# Shaping a minibinder against a CheW-like domain

One valine of the target offers a binder both a hydrophobic side chain to rest against and a backbone to hydrogen-bond with. It lies in a strand of a CheW-like domain-containing protein from Bacillota.

Target sequence: MAAQATTAANTAERLDDLHGRYLTFHMGKIVYGIELAHVLDIVNVPMITRVPGLPNYIKGIINLRGKVAPVIDVRLKFNQPERAYDDKTCIIVVSIRDMKVGLIVDSVVEVLTIDDSESSPPPDLGINSSDKYLKSIAKVEGRGVIMNIDCEKFFQNDLNPF

Starting minibinder, 89 residues: SYYLAFRRIDIGDQSFRMLLLNNQLVVIKEEDGKPSVLIYRLTDDELDDLYNDEDFAREISDDIADIFDVKDPDRFFDEFKELIKEAFQ

Structure prediction before any mutation:
Amino acid sequence: MAAQATTAANTAERLDDLHGRYLTFHMGKIVYGIELAHVLDIVNVPMITRVPGLPNYIKGIINLRGKVAPVIDVRLKFNQPERAYDDKTCIIVVSIRDMKVGLIVDSVVEVLTIDDSESSPPPDLGINSSDKYLKSIAKVEGRGVIMNIDCEKFFQNDLNPF
Amino acid sequence: SYYLAFRRIDIGDQSFRMLLLNNQLVVIKEEDGKPSVLIYRLTDDELDDLYNDEDFAREISDDIADIFDVKDPDRFFDEFKELIKEAFQ
Repeated sequence: MAAQATTAANTAERLDDLHGRYLTFHMGKIVYGIELAHVLDIVNVPMITRVPGLPNYIKGIINLRGKVAPVIDVRLKFNQPERAYDDKTCIIVVSIRDMKVGLIVDSVVEVLTIDDSESSPPPDLGINSSDKYLKSIAKVEGRGVIMNIDCEKFFQNDLNPF
Repeated sequence: SYYLAFRRIDIGDQSFRMLLLNNQLVVIKEEDGKPSVLIYRLTDDELDDLYNDEDFAREISDDIADIFDVKDPDRFFDEFKELIKEAFQ
């Protein structure tokens, strides 16, 4: 008999839609966000089949439950040094224009609700190579700065040949 | 110290995504163009209880199943237990 089950239920946040919801992840010391609505799956890094002739940040293709998807190393896309994958490395599987693409990230952090009042436009003069892929920068109390990725900008050059 | 599992679940015509990420449990019920989301923020003790106390895990699972009107709460609980096991391995 569970006498205190209502305590966890009383802390649940009930939301009617995915607006303003982001999955956050680390790339080095920087925290990025991606809209939860794009997220189809989060998986461990499987064997990657290299495809010659692609940019270095497109590591190849992976098998996602019988379907083939390209996988992008986000560190390399952002011109950061490559690092060996470890047990916290994962792939965020996203959907854009009805295509599935895997994003290799250092680690996932949490799901956050980010209010529009916490968001600012990305800087005009980017210090980080990722700045051109951002839809916004959010300053969230207790979390610091979150760099919110614009999926359309992020994949623009990678999906246009299709 | 780092708990992560994600599962996609189909129960009849209902589809769900579940994420356990550290002290955060996120459950999404897919509906055509209008998904519903529950987010639980667990204390460290509640997170440990999720793994170590099957009655507590059942109560959380049943709360979710009641809110989302899950057609097969027992199968939902089985999948919920697998999510927890994966996150703690």

That valine is the target's Val111. The binder lays its own strands across it and the surrounding surface, with the fourth pairing to the backbone of target Glu13 and Leu15. All structures and outcomes here are computational predictions, with no assay behind them. Each design edits the baseline, the best binder so far, and is compared with it.

## 1. Leu21Gln, Leu38Met, Ile60Met

Binder Leu21, in strand 2, rests against target Val108, Val109 and Glu110. Leu38, in strand 4, touches target Arg14, while Ile60, in helix 2, only grazes the target's N-terminal helix.

Predicted binding is essentially unchanged, and the baseline stays. Gln21 hydrogen-bonds to the backbone of target Val108 and Val109, Met38 makes only glancing contact, and Met60 reaches target Ala8. Polar bonds may compensate for lost hydrophobic contact, though the edits could mask one another.

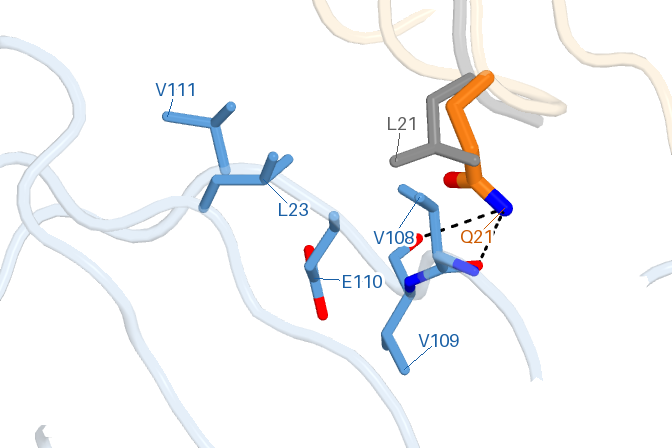
Leu21Gln beside target Val108, Val109 and Glu110, with the old side chain gray, the new one orange and target residues blue. Only one of the repeated predictions is pictured each time, with dashes for its possible hydrogen bonds; the text counts only contacts that most of the models share.

## 2. Leu4Thr, Leu21Arg, Phe56Ser

Binder Leu4, in strand 1, covers target Ile42, Cys90 and Val108. Leu21 lies along target residues 108 to 110, and Phe56, in helix 2, brushes target Ala5 and Ala8.

Together, these edits are predicted to weaken binding greatly and are discarded. Thr4 and Ser56 make no lasting contact, and the binder's new Arg21 keeps only a hydrogen bond to the backbone of target Val108. Lost hydrophobic coverage is a plausible cause, but no single edit can be blamed.

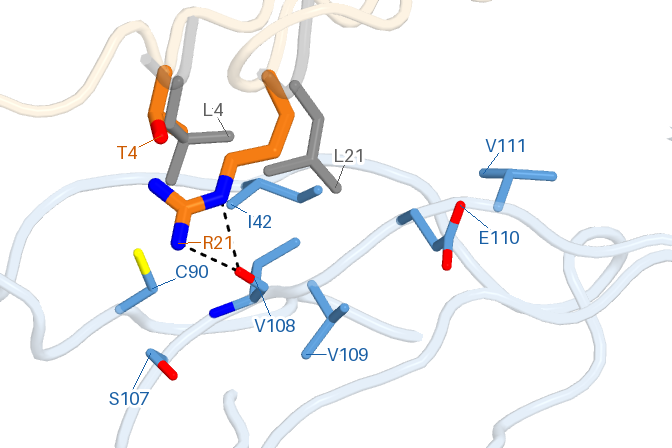
Leu21Arg and Leu4Thr with target Ile42, Cys90 and Ser107 through Val111.

## 3. Tyr2Trp, Leu4Tyr, Val37Ile

Binder Tyr2, in a loop, touches target Lys88 and Ser107 and hydrogen-bonds to the Val108 backbone. Leu4 sits on its hydrophobic patch, and Val37, in strand 4, meets target Leu15 and Leu18.

The design underperforms in silico and is dropped. Trp2, lacking a hydroxyl, loses the hydrogen bond. Tyr4 leaves target Val108 for Val43 and Asn44, while Ile37 preserves the old contacts. The looser hold on target Val108 may explain the result.

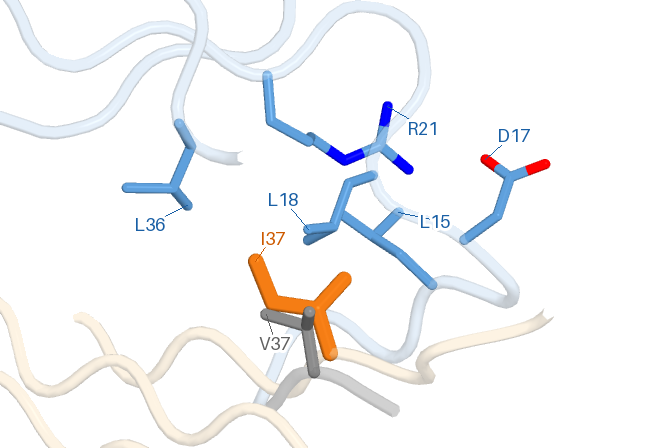
Val37Ile near target Leu15, Leu18, Arg21 and Leu36.

## 4. Ile39Phe

Binder Ile39, in strand 4, pairs with the backbone of target Glu13 and leans on Leu15.

Predicted binding is weaker, so isoleucine stays. Phe39 maintains the pairing but contacts target Val111 instead of Leu15. A bulky ring probably fits this position less comfortably.

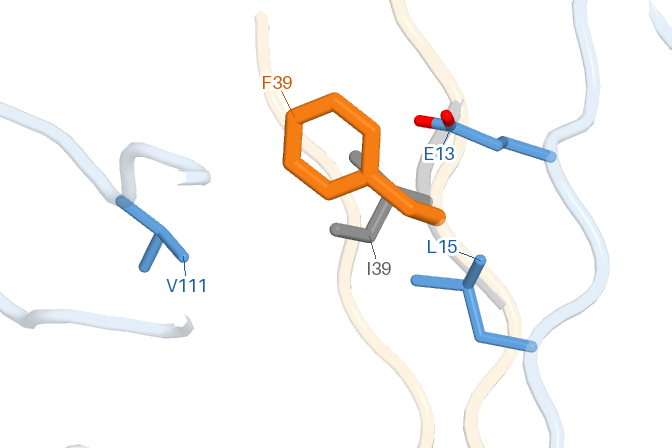
Ile39Phe among target Glu13, Leu15 and Val111.

## 5. Phe6Leu

Binder Phe6, in strand 1, spreads across target Leu40, Asp41 and Ile42.

The edit is expected to reduce affinity and is not kept. Leu6 reaches only target Asp41. Although still hydrophobic, it apparently lacks the breadth to cover the nonpolar residues on either side.

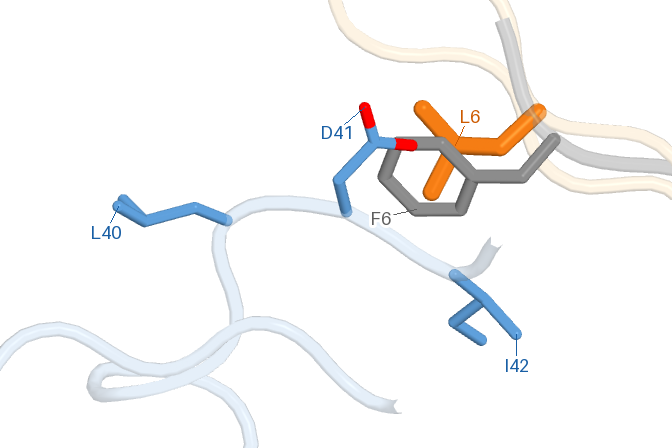
Phe6Leu over target Leu40, Asp41 and Ile42.

## 6. Arg17Glu

Binder Arg17, in strand 2, hydrogen-bonds to the backbone of target Val39.

The predicted effect is strongly negative, and arginine remains. Glu17 finds no stable partner. Arginine can donate a hydrogen bond to a backbone carbonyl, whereas the shorter, negatively charged glutamate cannot, which likely accounts for the loss.

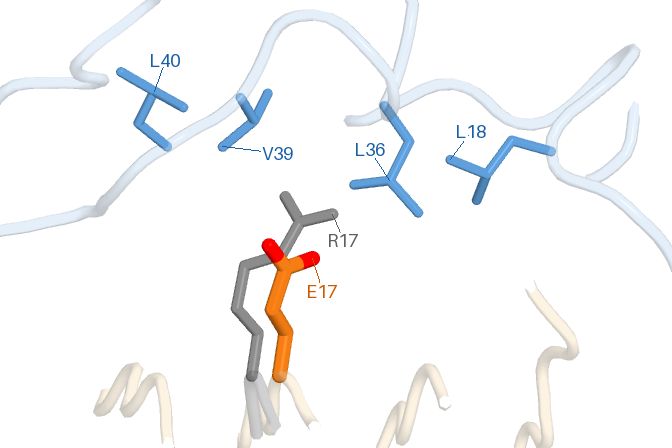
Arg17Glu near target Leu36, Val39 and Leu40.

## 7. Phe6Asn

A small polar amide replaces the binder ring that spans target Leu40 through Ile42.

This is predicted to weaken binding, leaving the baseline in place. Asn6 touches and hydrogen-bonds to target Asp41 but misses Leu40 and Ile42. As with leucine, reduced coverage seems responsible, and the new bond does not repay it.

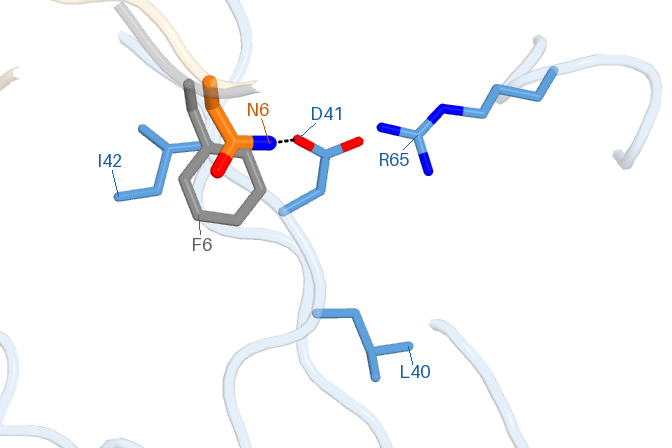
Phe6Asn with target Leu40, Asp41, Ile42 and Arg65.

## 8. Val26Met

Binder Val26, in strand 3, sits against target Val111.

Predicted binding is much weaker, and the edit is rejected. Met26 keeps that contact and adds target Leu36, but binder Ile39 loses target Leu15 and binder Arg41 loses its backbone bond to target Thr11. The longer side chain may crowd the interface, although the contacts alone do not explain so large a drop.

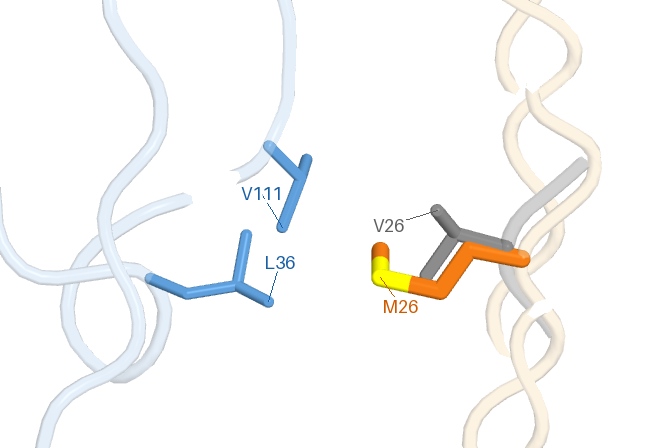
Val26Met beside target Leu36 and Val111.

## 9. Gln24His

Binder Gln24, in strand 3, touches target Glu110 and Val111 and hydrogen-bonds to the latter's backbone.

The design underperforms badly in silico and is set aside. No reliable bound arrangement emerges, so there are no new contacts to interpret. Perhaps a rigid ring cannot reproduce the reach and bonding geometry of glutamine's amide.

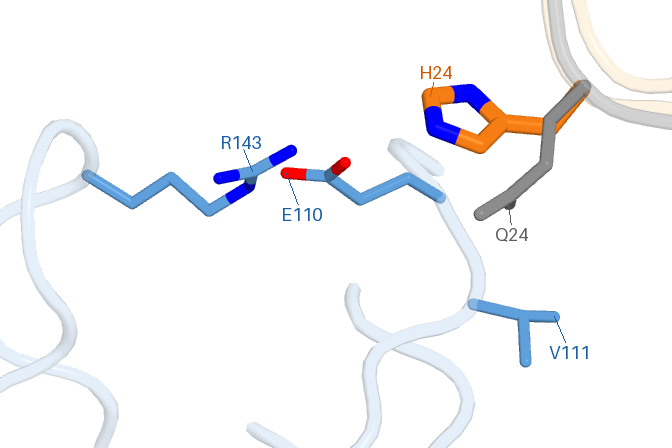
Gln24His near target Glu110, Val111 and Arg143.

## 10. Leu21Glu

An acidic side chain replaces the binder leucine lying along target Val108, Val109 and Glu110.

The edit is expected to reduce affinity sharply, so leucine stays. The binder's placement becomes uncertain. Since neutral glutamine was tolerated in design 1, charge is the likely problem: a carboxylate would sit against valines and close to the target's acidic Glu110.

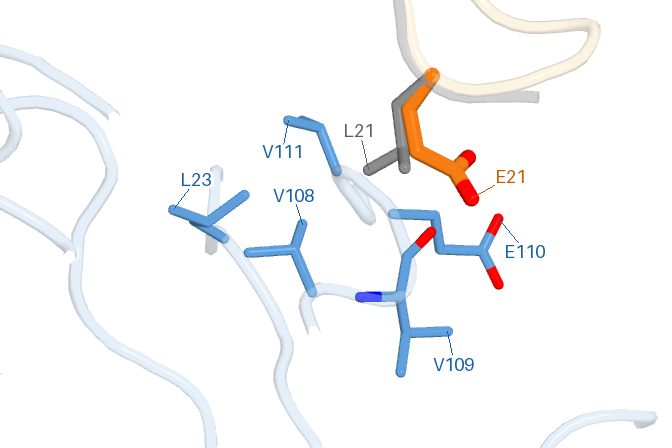
Leu21Glu alongside target Val108, Val109 and Glu110.

## 11. Glu46Asp

Binder Glu46, in helix 1, touches Ala8 in the target's N-terminal helix.

Shortening it is predicted to strengthen binding, and this design becomes the baseline. Asp46 has no persistent target contact, and binder Ile39 no longer touches target Leu15. The contacts do not account for the gain.

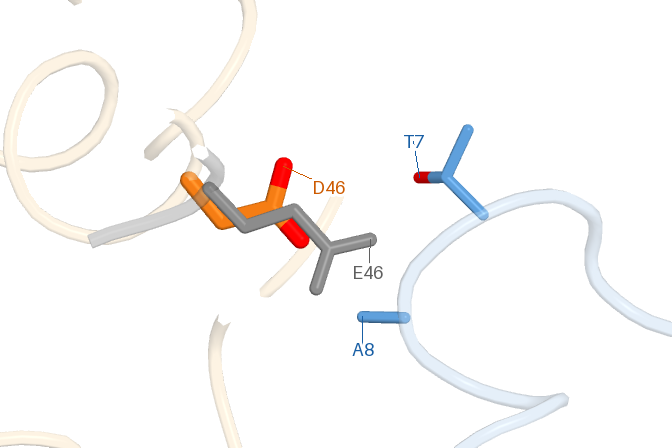
Glu46Asp near target Thr7 and Ala8.

## 12. Leu38Tyr

Binder Leu38 lies against target Arg14, in the middle of the paired stretch of strand 4.

The predicted effect is negative, and the Asp46 baseline stands. Tyr38 only skims target Glu13. Binder Ile39 loses its backbone pairing, and binder Tyr40 leaves target Ala8 and Ala12. Methionine also gave up target Arg14 without an overall penalty, so the ring's disturbance of its neighbours is the likelier cause.

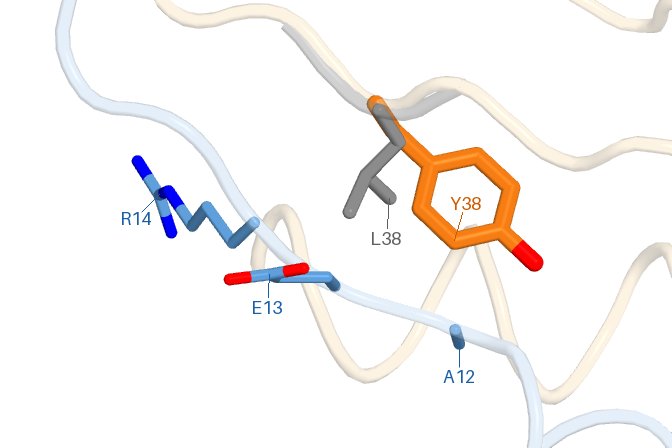
Leu38Tyr beside target Ala12, Glu13 and Arg14.

## 13. Gln24Tyr, Val26Phe, Ile39Lys

Binder Gln24 and Val26 both engage target Val111, while Ile39 pairs with the backbone of target Glu13.

Predicted binding is far weaker, and none of these edits survives. The complex cannot be modelled with confidence. Their separate effects are unknown, but the result agrees with earlier losses from a ring at position 24 and larger side chains at 26 and 39.

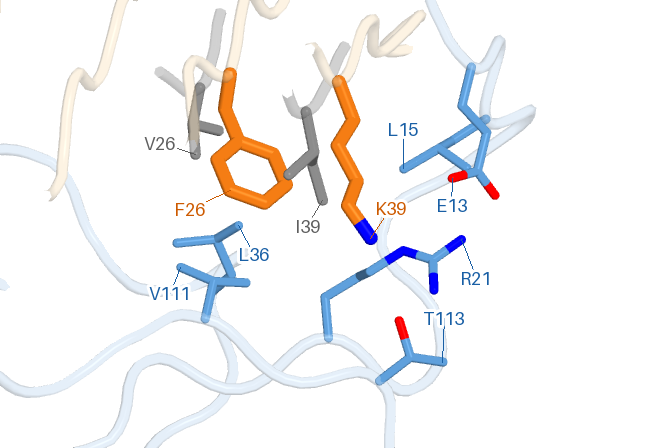
Ile39Lys and Val26Phe among target Glu13, Leu15, Arg21, Leu36 and Val111.

## 14. Pro35Gln, Val37Glu, Ile39Ser

All three edits lie along binder strand 4. Pro35 touches target Leu18, Val37 contacts target Leu15 and Leu18, and the backbones of Val37 and Ile39 pair with target Leu15 and Glu13, respectively.

The combination is expected to enhance affinity substantially and becomes the baseline. The pairing survives, Gln35 still touches target Leu18, and binder Ser36 now meets target Asp16. Glu37 forms a salt bridge with the target's Arg21, and Ser39 hydrogen-bonds to the same arginine. Supplying polar partners for this charge plausibly drives the gain, though no edit is tested alone.

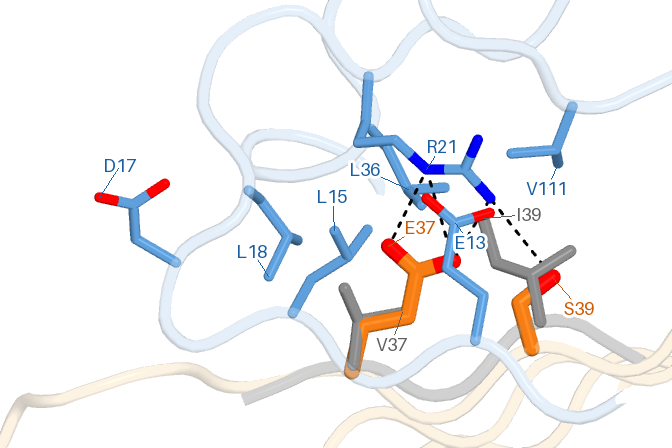
Val37Glu and Ile39Ser with target Glu13, Leu15, Leu18 and Arg21.

## 15. Ser36Lys, Ser39Asp, Arg41Lys

Binder Ser36 touches target Asp16, and Ser39 bonds to target Arg21. Binder Arg41 forms a salt bridge with target Glu110 while lying near the like-charged Arg143.

Predicted affinity holds about level, so the baseline is retained. Lys36 still touches target Asp16. Asp39 gains a salt bridge to target Arg21 but sits near the target's acidic Glu13, and Lys41 gives up both the attraction and the repulsion of its predecessor. These electrostatic trades may cancel.

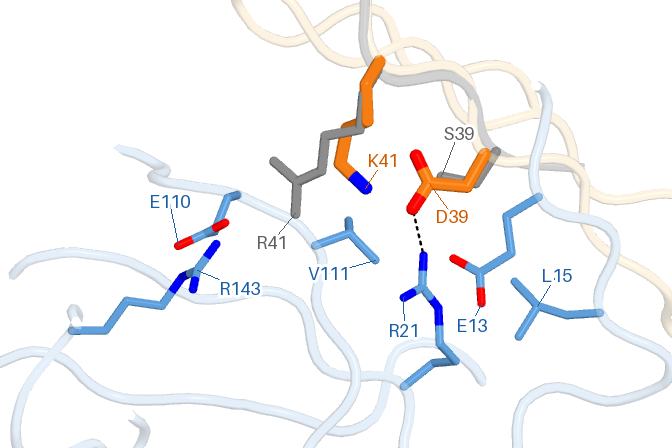
Ser39Asp and Arg41Lys with target Glu13, Arg21, Glu110 and Arg143.

## 16. Phe6Val

In the current baseline, binder Phe6 covers target Val39 through Ile42.

Valine underperforms in silico and is not adopted. It retains target Asp41 and Ile42 but loses Val39 and Leu40. Elsewhere, binder Tyr2 leaves target Lys88 and binder Val26 leaves target Val111. Every smaller replacement tried here suggests that the ring's broad surface matters.

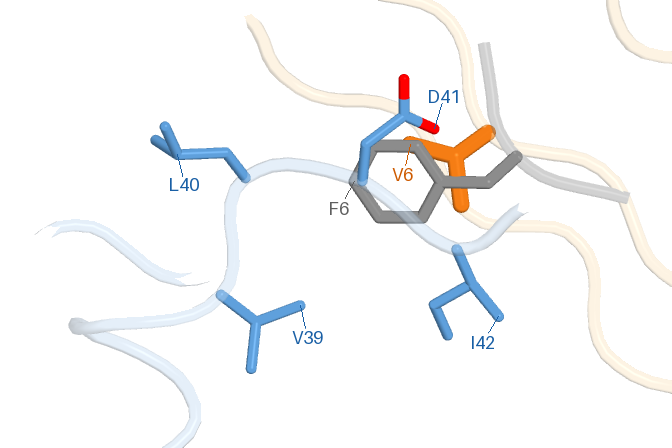
Phe6Val over target Val39, Leu40, Asp41 and Ile42.

## 17. Asp49Arg

Binder Asp49, in helix 1, has no regular contact with the target.

Reversing its charge leaves predicted binding much the same, and the baseline stays. Arg49 finds no partner either, probably because the position lies outside the interface. Binder Arg8 is no longer close to the target's like-charged Lys100, without evident benefit.

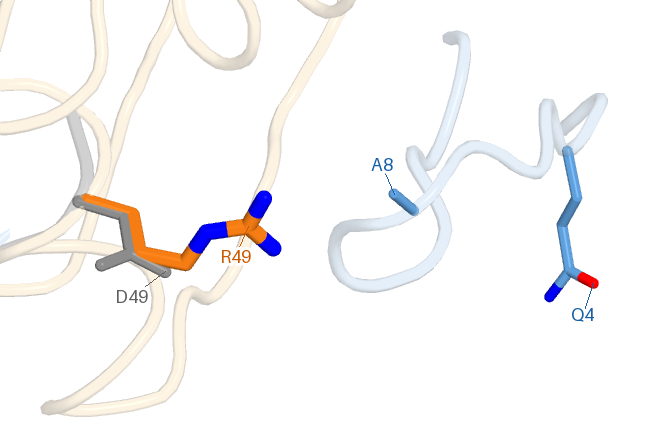
Asp49Arg with target Gln4 and Ala8.

## 18. Leu38Ala, Phe56Met, Glu59Arg

Binder Leu38 touches target Arg14. In helix 2, Phe56 now has no sustained target contact, and Glu59 touches target Ala5.

The predicted effect is neutral, so the edits are not carried forward. Ala38 just grazes target Ala12 and Glu13, neither Met56 nor Arg59 holds a contact, and binder Tyr40 gains target Thr11. The replaced side chains appear to contribute little, unless their effects offset one another.

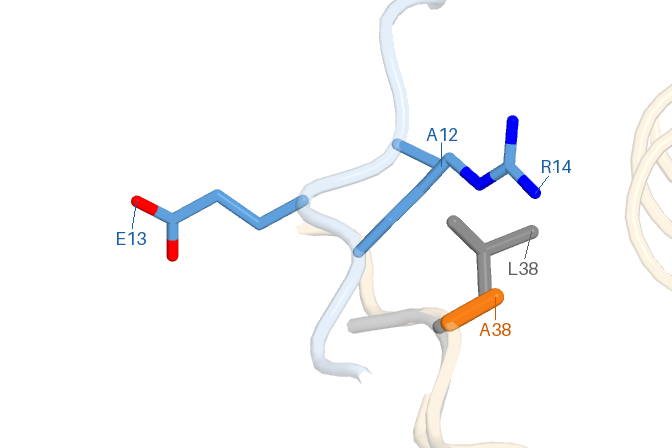
Leu38Ala beside target Ala12, Glu13 and Arg14.

## What the target wants

The best binder overall is design 14, carrying Pro35Gln, Val37Glu, Ile39Ser and the earlier Glu46Asp. Its interface is modelled with confidence, and its predicted binding is far stronger than that of the starting design.

Final sequence: SYYLAFRRIDIGDQSFRMLLLNNQLVVIKEEDGKQSELSYRLTDDDLDDLYNDEDFAREISDDIADIFDVKDPDRFFDEFKELIKEAFQ

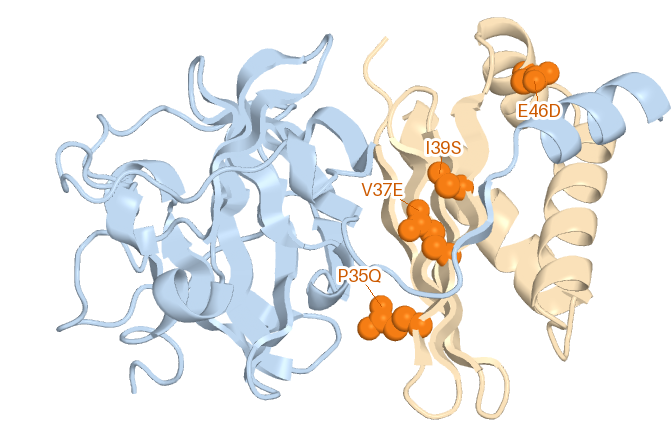
The final complex, with the target pale blue, the binder pale orange and side chains that differ from the start shown as orange spheres.

The predictions favor a binder whose fourth strand pairs with target Glu13 and Leu15 while presenting polar partners to target Arg21. Glutamate at binder position 37 and serine at 39 do this, supported as a set with Gln35. Aspartate at 39 also appears tolerable, and aspartate is preferred to glutamate at 46 for reasons that remain unclear.

Across the other strands, the predictions favor the original chemistry. Binder Phe6 supplies a broad ring over target Val39 through Ile42, and Arg17 donates a bond to the target's Val39 backbone. Position 21 suits an uncharged side chain along target residues 108 to 110. Target Val111 is best served by an amide at binder position 24 and a compact valine at 26. Binder Tyr2 and Leu4 also seem worth preserving around target Val108, although they are changed only in combinations.

The predictions argue against shrinking binder Phe6, placing an acid at 17, charging position 21, enlarging Val26, or putting rings at 24, 38 or 39. Binder helix positions 49, 56, 59 and 60 appear more forgiving.